# Shaping a nanobody against 7,8-dihydroneopterin aldolase

A lone tryptophan sits on a β-strand of 7,8-dihydroneopterin aldolase from Actinomycetota, among glutamates, arginines and small nonpolar side chains. This enzyme is our target, and the binder is a nanobody.

Target sequence: MMQGSDLIEVRGLKLRGRIGVTADERSQDQPLVISIAARLDTRAASTTDDLTATLDYEEVVRQISKIVSSEAYSLIETLADRIARTILEHAYVEDVWVRVAKPEAPLAEEVEEVAVEITRSREDLGPPR

Starting nanobody: QVQLQESGGGLVQAGGSLRLSCAVSGITGRVRAAYWYRQAPGKQRELVAIIYSIGFTFYADSAKGRFTISRDNTKNTVYLQMDNLKPEDTAVYYCNADYRGRDYWGQGTQVTVSS

This is the structural model for those sequences.
């Protein structure tokens, strides 16, 4: 059971996915490193003793893995946004931080990785249009 | 070599303030996240606060409203401003950082709050 603040954190989930602006990049898997932190409001969950009202990290990892494996993406920003939106679908998630990194980015300069970080809140998503 | 060095601990009376610093050296760029933990004698280490690289923050319930985590990216230094200190805040405070998927820890700095 959670003690203190309500946070689900996944540090450095290593996956492989198809991502890049060119078709060649999207045709092959490349390494991705994904981190998230999701803030929960568990006060509502504690009043119902409802296990489905809590988010466990194994479910989060499975959801991220499915998002990465099910599609090819042009931009890592799009992947990060998709991950954030999926995590926010859980009723008790208030906001989320997502980082997606490409440790083997094909750049002219010598870099260790290229990464995008975003934050999203339930208010950022709004109701479906 | 990645190193974390805490400073700023000490003895303070209840109601007082301290600012802890965690200097991160031996890296290029920024840590993915930085954490403050604390451990009182005979107790388990507990999370106090987190700051992620773009400024997303998280606080344990015991810290909310009294403590503020921040960082100075130009110095690769993470801070914990602790206000309205209470005797139960007495502990060794540890800095922890996630750099490129690896955890690094400082040696800790003692904070003692007298009544």
């Amino acid at each position: 059971m959670m003690q203190g603040s309500d946070l689900i954190e996944v540090r450095g989930l290593k996956l492989r996915g198809r991502i890049g602006v060119t078709a060649d990049e999207r045709s092959q898997d490349q390494p991705l490193v994904i981190s998230i932190a999701a803030r929960l409001d568990t006060r509502a969950a504690s009043t119902t003793d409802d296990l489905t009202a809590t988010l466990d990290y194994e479910e989060v990892v499975r959801q991220i893995s499915k998002i990465v494996s099910s599609e090819a993406y042009s931009l890592i920003e799009t992947l990060a946004d998709r991950i954030a939106r999926t995590i926010l679908e859980h009723a008790y998630v208030e906001d989320v931080w997502v980082r997606v990194a490409k440790p083997e980015a094909p750049l002219a300069e010598e870099v260790e990785e290229v990464a995008v970080e975003i934050t999203r809140s339930r208010e950022d998503l709004g109701p479906p249009r | 070599q990645v190193q974390l060095q805490e400073s700023g601990g000490g003895l303070v009376q209840a109601g007082g303030s301290l600012r802890l610093s965690c200097a991160v050296s031996g890296i290029t760029g920024r840590v993915r996240a930085a954490y403050w933990y604390r451990q009182a004698p005979g107790k388990q280490r507990e999370l106090v606060a987190i700051i992620y690289s773009i400024g997303f923050t998280f606080y344990a319930d015991s810290a909310k409203g009294r403590f503020t985590i921040s960082r100075d990216n130009t110095k690769n230094t993470v801070y914990l401003q602790m206000d309205n200190l209470k005797p139960e805040d007495t502990a060794v405070y540890y800095c922890n950082a996630d750099y490129r998927g690896r955890d690094y820890w400082g040696q800790g700095t003692q904070v003692t709050v007298s009544s």

Every structure and every effect on binding described here is computed, not measured. Residues are numbered sequentially along each chain, not by an antibody scheme, and the target's tryptophan is Trp97. Each step mutates the current lead, the best design so far.

## 1. T57W

Thr57, in the binder's CDR2 loop, becomes a bulky tryptophan. Its contacts are unknown, because the starting design has no reliable placement on the target. The variant scores below the start and is dropped. It has no reliable placement either, so contacts cannot explain why.

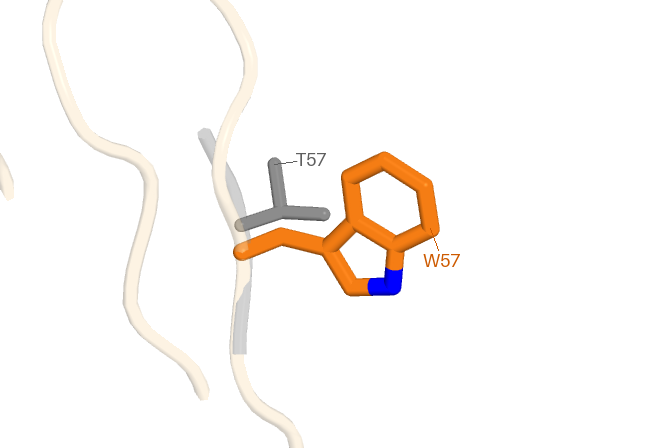
T57W, with no target residue near enough to draw; close-ups show the old side chain in gray, the new in orange and target residues in blue. The close-ups each come from a single predicted structure, whose polar contacts are dashed; the text follows the consensus of the predictions, so the two can differ.

## 2. Y52V + F56D

Two CDR2 aromatics with no assignable partners give way to valine and aspartate. The pair is predicted to weaken binding, and the start remains the current lead. The pose is still uncertain, so lost aromatic surface is only a possible cause.

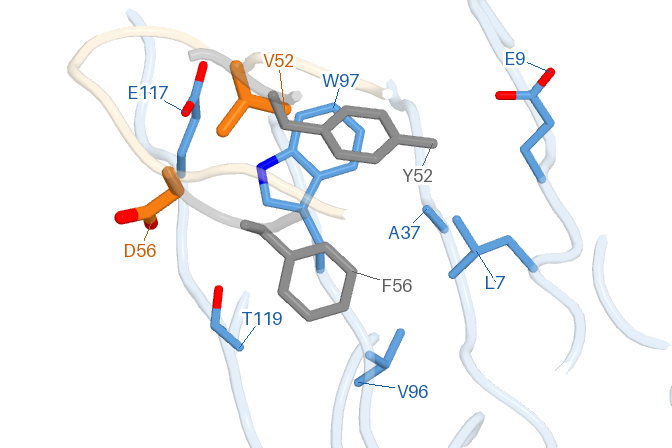
Y52V + F56D, with target residues including Glu9, Ala37 and Trp97.

## 3. F58K

Lysine puts a positive charge in place of the Phe58 ring in CDR2, whose contacts are likewise undefined. The calculation disfavors the mutation, and it is set aside with no trustworthy pose to interpret.

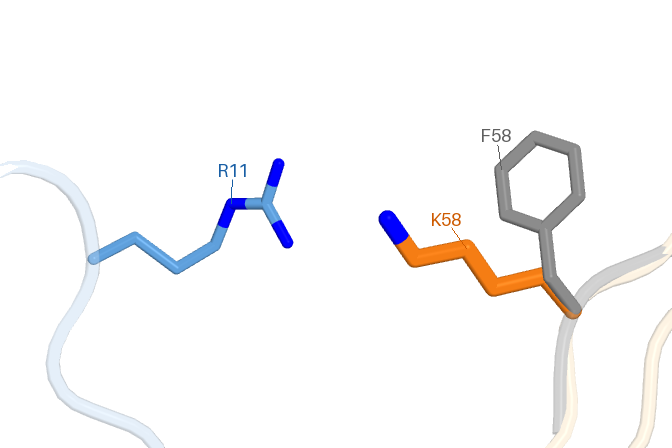
F58K and target Arg11, with the old binder laid onto the new pose.

## 4. I50W

Ile50, at the start of CDR2 and without known partners, grows into tryptophan. This is expected to hurt, so isoleucine stays. The binding geometry remains unresolved, as does the reason.

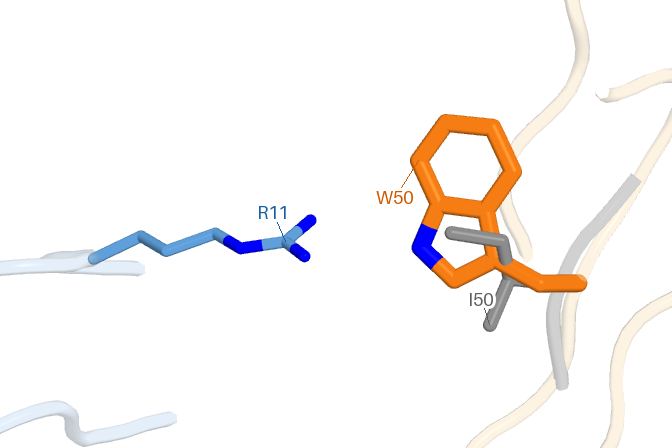
I50W and target Arg11, with the old binder superimposed on the new pose.

## 5. F58D + R100H

The binder's Phe58 becomes aspartate, and Arg100 in CDR3 becomes a mostly neutral histidine. Neither has established contacts. Together the mutations are predicted to impair binding and are discarded. The placement stays doubtful, and their effects cannot be separated.

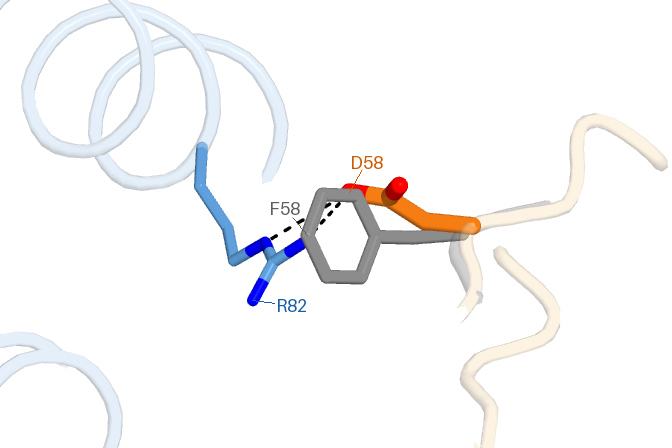
F58D and target Arg82, with the old binder laid onto the new pose.

## 6. I54K + T57D

Ile54 and Thr57 of CDR2, also without defined partners, take on opposite charges. The variant scores far above the start and becomes the current lead.

The model now places the nanobody with confidence. Lys54 lies against target Glu117, and Asp57 is linked to target Arg39 by a backbone hydrogen bond. Each new charge thus has an oppositely charged neighbor, which may help settle the loop, although no salt bridge is assigned to either. The credit belongs to the pair.

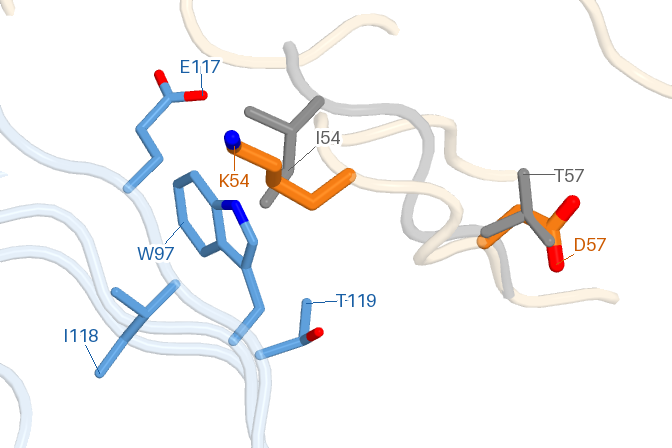
I54K + T57D, with target Trp97, Glu117, Ile118 and Thr119.

## 7. R32T

Threonine replaces Arg32 in CDR1. The arginine hydrogen-bonds to target Ser35 and rests against Ser35, Trp97 and the similarly charged Arg99. The mutation is predicted to strengthen binding and is carried forward.

Thr32 touches only Trp97. Elsewhere, binder Tyr52 gains packing against target Glu9, while binder Ser53 loses its hydrogen bond to Trp97. Relief from repulsion by Arg99 probably outweighs the lost bonds.

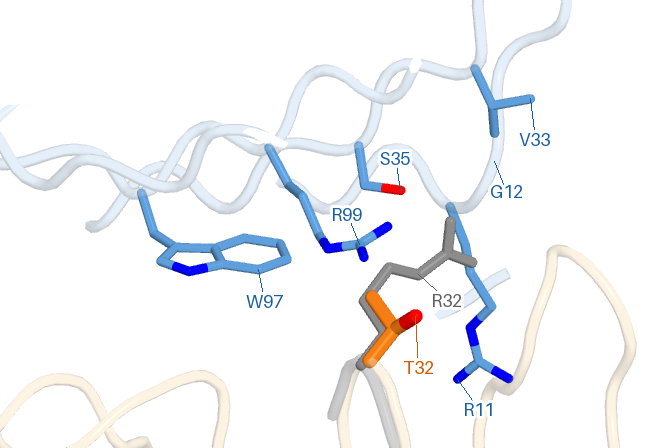
R32T, with target residues including Ser35, Trp97 and Arg99.

## 8. Y52W + R100E

The binder's Tyr52 becomes tryptophan and its Arg100 becomes glutamate. The tyrosine hydrogen-bonds to target Glu9 and sits against Glu9, Ala37 and Trp97, while the arginine forms salt bridges with target Glu112 and Glu113. The calculation strongly disfavors this pair, and neither mutation is kept.

Trp52 retains the packing and reaches target Leu7, but loses the hydrogen bond. Glu100 puts a negative charge beside Glu112, and binder Asp103 loses its salt bridge to target Arg11. Charge reversal is a likely culprit, though the larger ring may contribute.

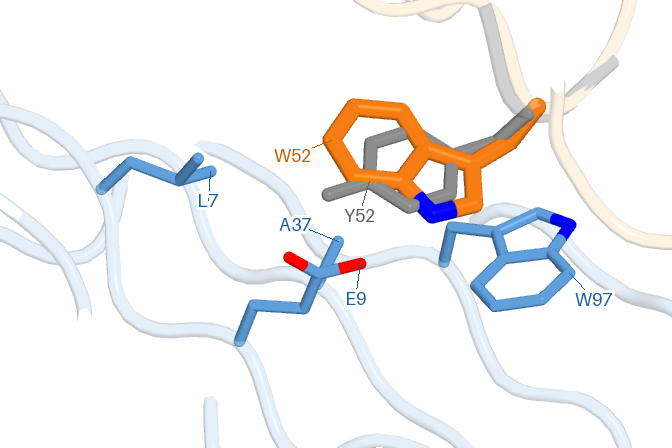
Y52W, with target Leu7, Glu9, Ala37 and Trp97.

## 9. F56N + R100E

Asparagine replaces binder Phe56, which covers target Ala37, Asp95, Val96, Trp97 and Thr119. Glutamate again replaces Arg100, the partner of Glu112 and Glu113. The result scores far below the current lead and is dropped.

A reliable pose is no longer found. Removing a ring from a partly nonpolar patch while reversing a paired charge plausibly takes away two anchors. R100E is never tried alone, so its share is unknown.

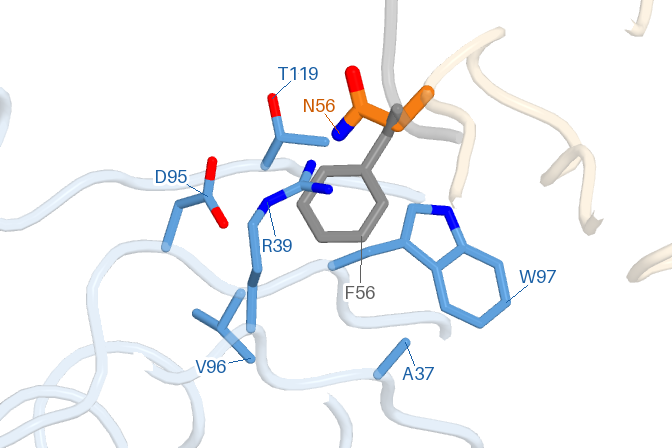
F56N laid onto the earlier design's pose, with target residues including Ala37, Val96 and Trp97.

## 10. S53T + D98Y

Ser53 in CDR2, which only grazes target Trp97, Glu117 and Thr119, becomes threonine. Asp98 in CDR3, lying against target Arg11, becomes tyrosine. The pair is expected to help, and both mutations join the current lead.

Thr53 hydrogen-bonds to Trp97 and Glu117 and presses against the latter, while Tyr98 keeps the contact with Arg11. Binder Lys54 regains packing against Glu117, and binder Tyr35 stops packing against Arg11. Threonine's branch may orient its hydroxyl, and an aromatic ring can suit arginine's flat guanidinium group, but either mutation could supply the gain.

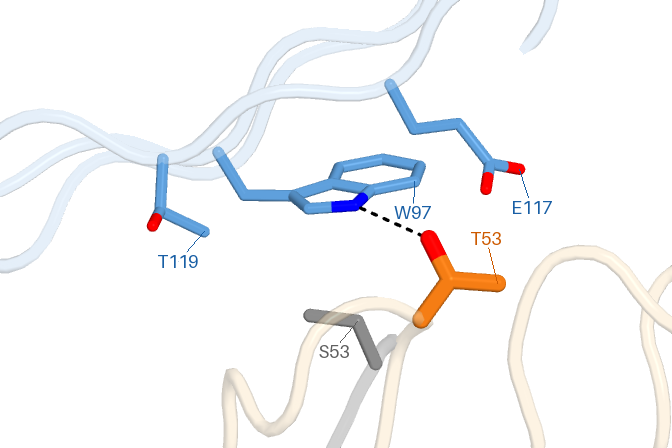
S53T, with target Trp97, Glu117 and Thr119.

## 11. R30K

Arg30 in CDR1, salt-bridged to target Glu117, becomes lysine. Predicted binding is essentially unchanged, and the current lead keeps arginine. Lys30 preserves the bridge, although binder Thr28 loses its hydrogen bond to target Glu112. Either positive side chain seems to serve here.

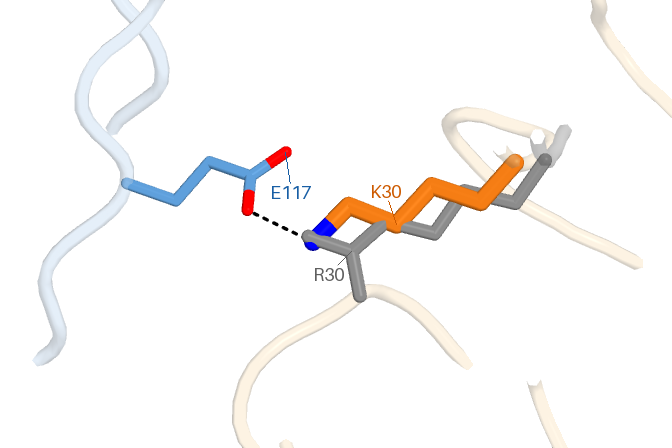
R30K, with target Glu117.

## 12. D57E + F58Y

Binder Asp57, with its backbone hydrogen bond to target Arg39, lengthens to glutamate. Phe58, which lies along target Ser5, Asp6 and Leu7, gains a hydroxyl. The variant scores about level with the current lead and is not adopted.

Glu57 keeps the backbone bond, as expected of a contact that depends little on side-chain length. Tyr58 adds a hydrogen bond to Asp6 but gives up Ser5, so the changes may roughly cancel.

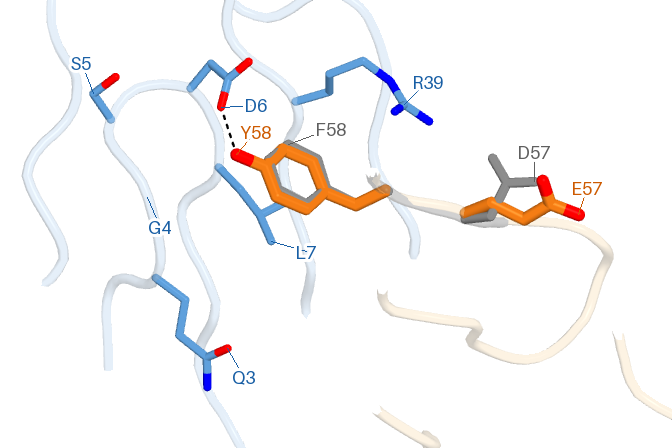
D57E + F58Y, with target residues including Ser5, Asp6, Leu7 and Arg39.

## 13. T53S + K54L

Binder Thr53, hydrogen-bonded to target Trp97 and Glu117, reverts to serine. Lys54, resting on Glu117, becomes leucine. The calculation shows no clear preference, so the current lead stands.

Ser53 keeps the hydrogen bonds but not the packing, and Leu54 spreads across target Glu117, Ile118 and Thr119. Binder Thr28 loses its bond to Glu112. Leucine's wider contact may offset these losses, and a charge at position 54 appears dispensable in this setting.

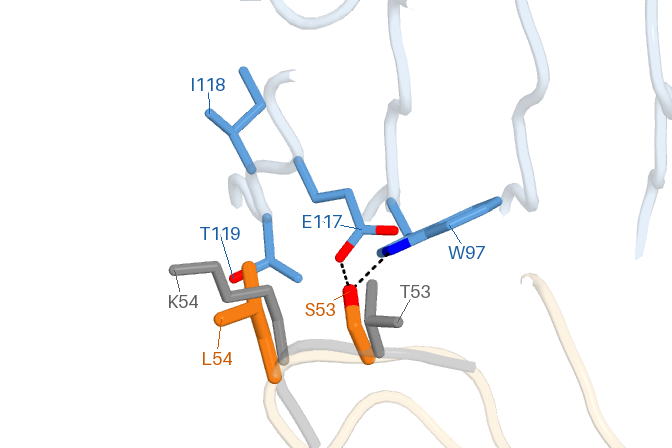
T53S + K54L, with target Trp97, Glu117, Ile118 and Thr119.

## 14. Y35F + K54L

Tyr35 in CDR1, which hydrogen-bonds to target Glu9 and Arg11, becomes phenylalanine. Binder Lys54, beside Glu117, again becomes leucine. The combination is predicted to weaken binding sharply and is rejected.

The nanobody can no longer be placed with confidence. Because leucine is tolerated in step 13, suspicion falls on the missing tyrosine hydroxyl. That remains an inference, since leucine's neighbor there is Ser53 and here is Thr53.

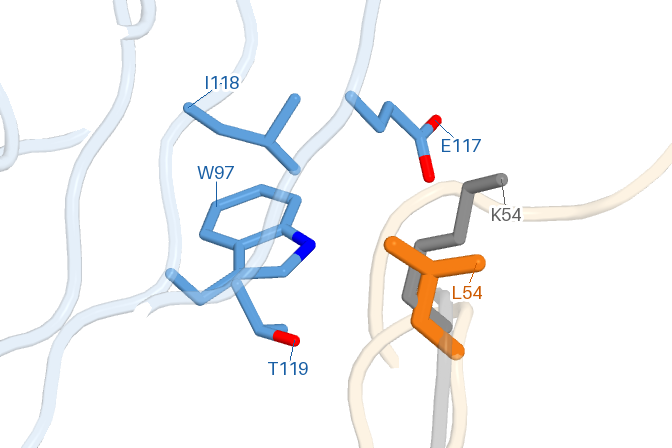
K54L, with target Trp97, Glu117, Ile118 and Thr119.

## 15. Y98D + R100K

Binder Tyr98, against target Arg11, returns to aspartate. Arg100, bridging target Glu112 and Glu113, becomes lysine. These mutations are expected to hurt, and the current lead is retained.

Asp98 hardly reaches Arg11, although binder Tyr35 resumes packing there, and Lys100 pairs with Glu112 only. Arginine's broad tip probably spans the neighboring glutamates better than lysine's amine does, but losing the ring may matter too.

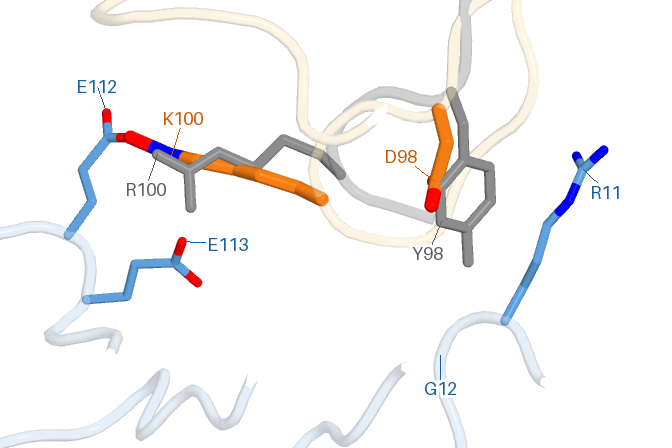
Y98D + R100K, with target Arg11, Gly12, Glu112 and Glu113.

## The resulting design

The best design is the one from step 10, carrying R32T + S53T + I54K + T57D + D98Y. It scores far above the start and has a confidently predicted interface.

Final nanobody: QVQLQESGGGLVQAGGSLRLSCAVSGITGRVTAAYWYRQAPGKQRELVAIIYTKGFDFYADSAKGRFTISRDNTKNTVYLQMDNLKPEDTAVYYCNAYYRGRDYWGQGTQVTVSS

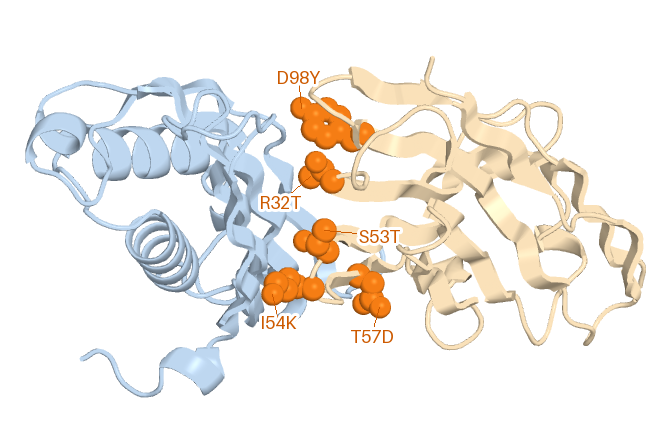
The final complex, with the target in pale blue, the binder in pale orange and side chains that differ from the start as orange spheres.

## What this target wants

Around target Trp97 and Ala37, the predictions favor the binder aromatics Tyr52 and Phe56. A small, neutral threonine at binder position 32 is preferred to an arginine close to target Arg99. Either phenylalanine or tyrosine at 58 can lie along target Asp6 and Leu7.

They also favor well-placed hydroxyls: binder Tyr35 toward target Glu9 and Arg11, Tyr52 toward Glu9, and Thr53 toward Trp97 and Glu117. Binder Lys54 and Asp57 are favored together, though variants with Ser53 plus Leu54, or Glu57 plus Tyr58, score similarly.

The target's charges call for complementary partners: arginine or lysine at binder position 30 for Glu117, arginine at 100 for Glu112 and Glu113, and Asp103 alongside Tyr98 for Arg11. On the evidence of paired mutations, the predictions advise against making position 100 acidic, replacing the ring at 56 with a small polar group, or removing the hydroxyl at 35.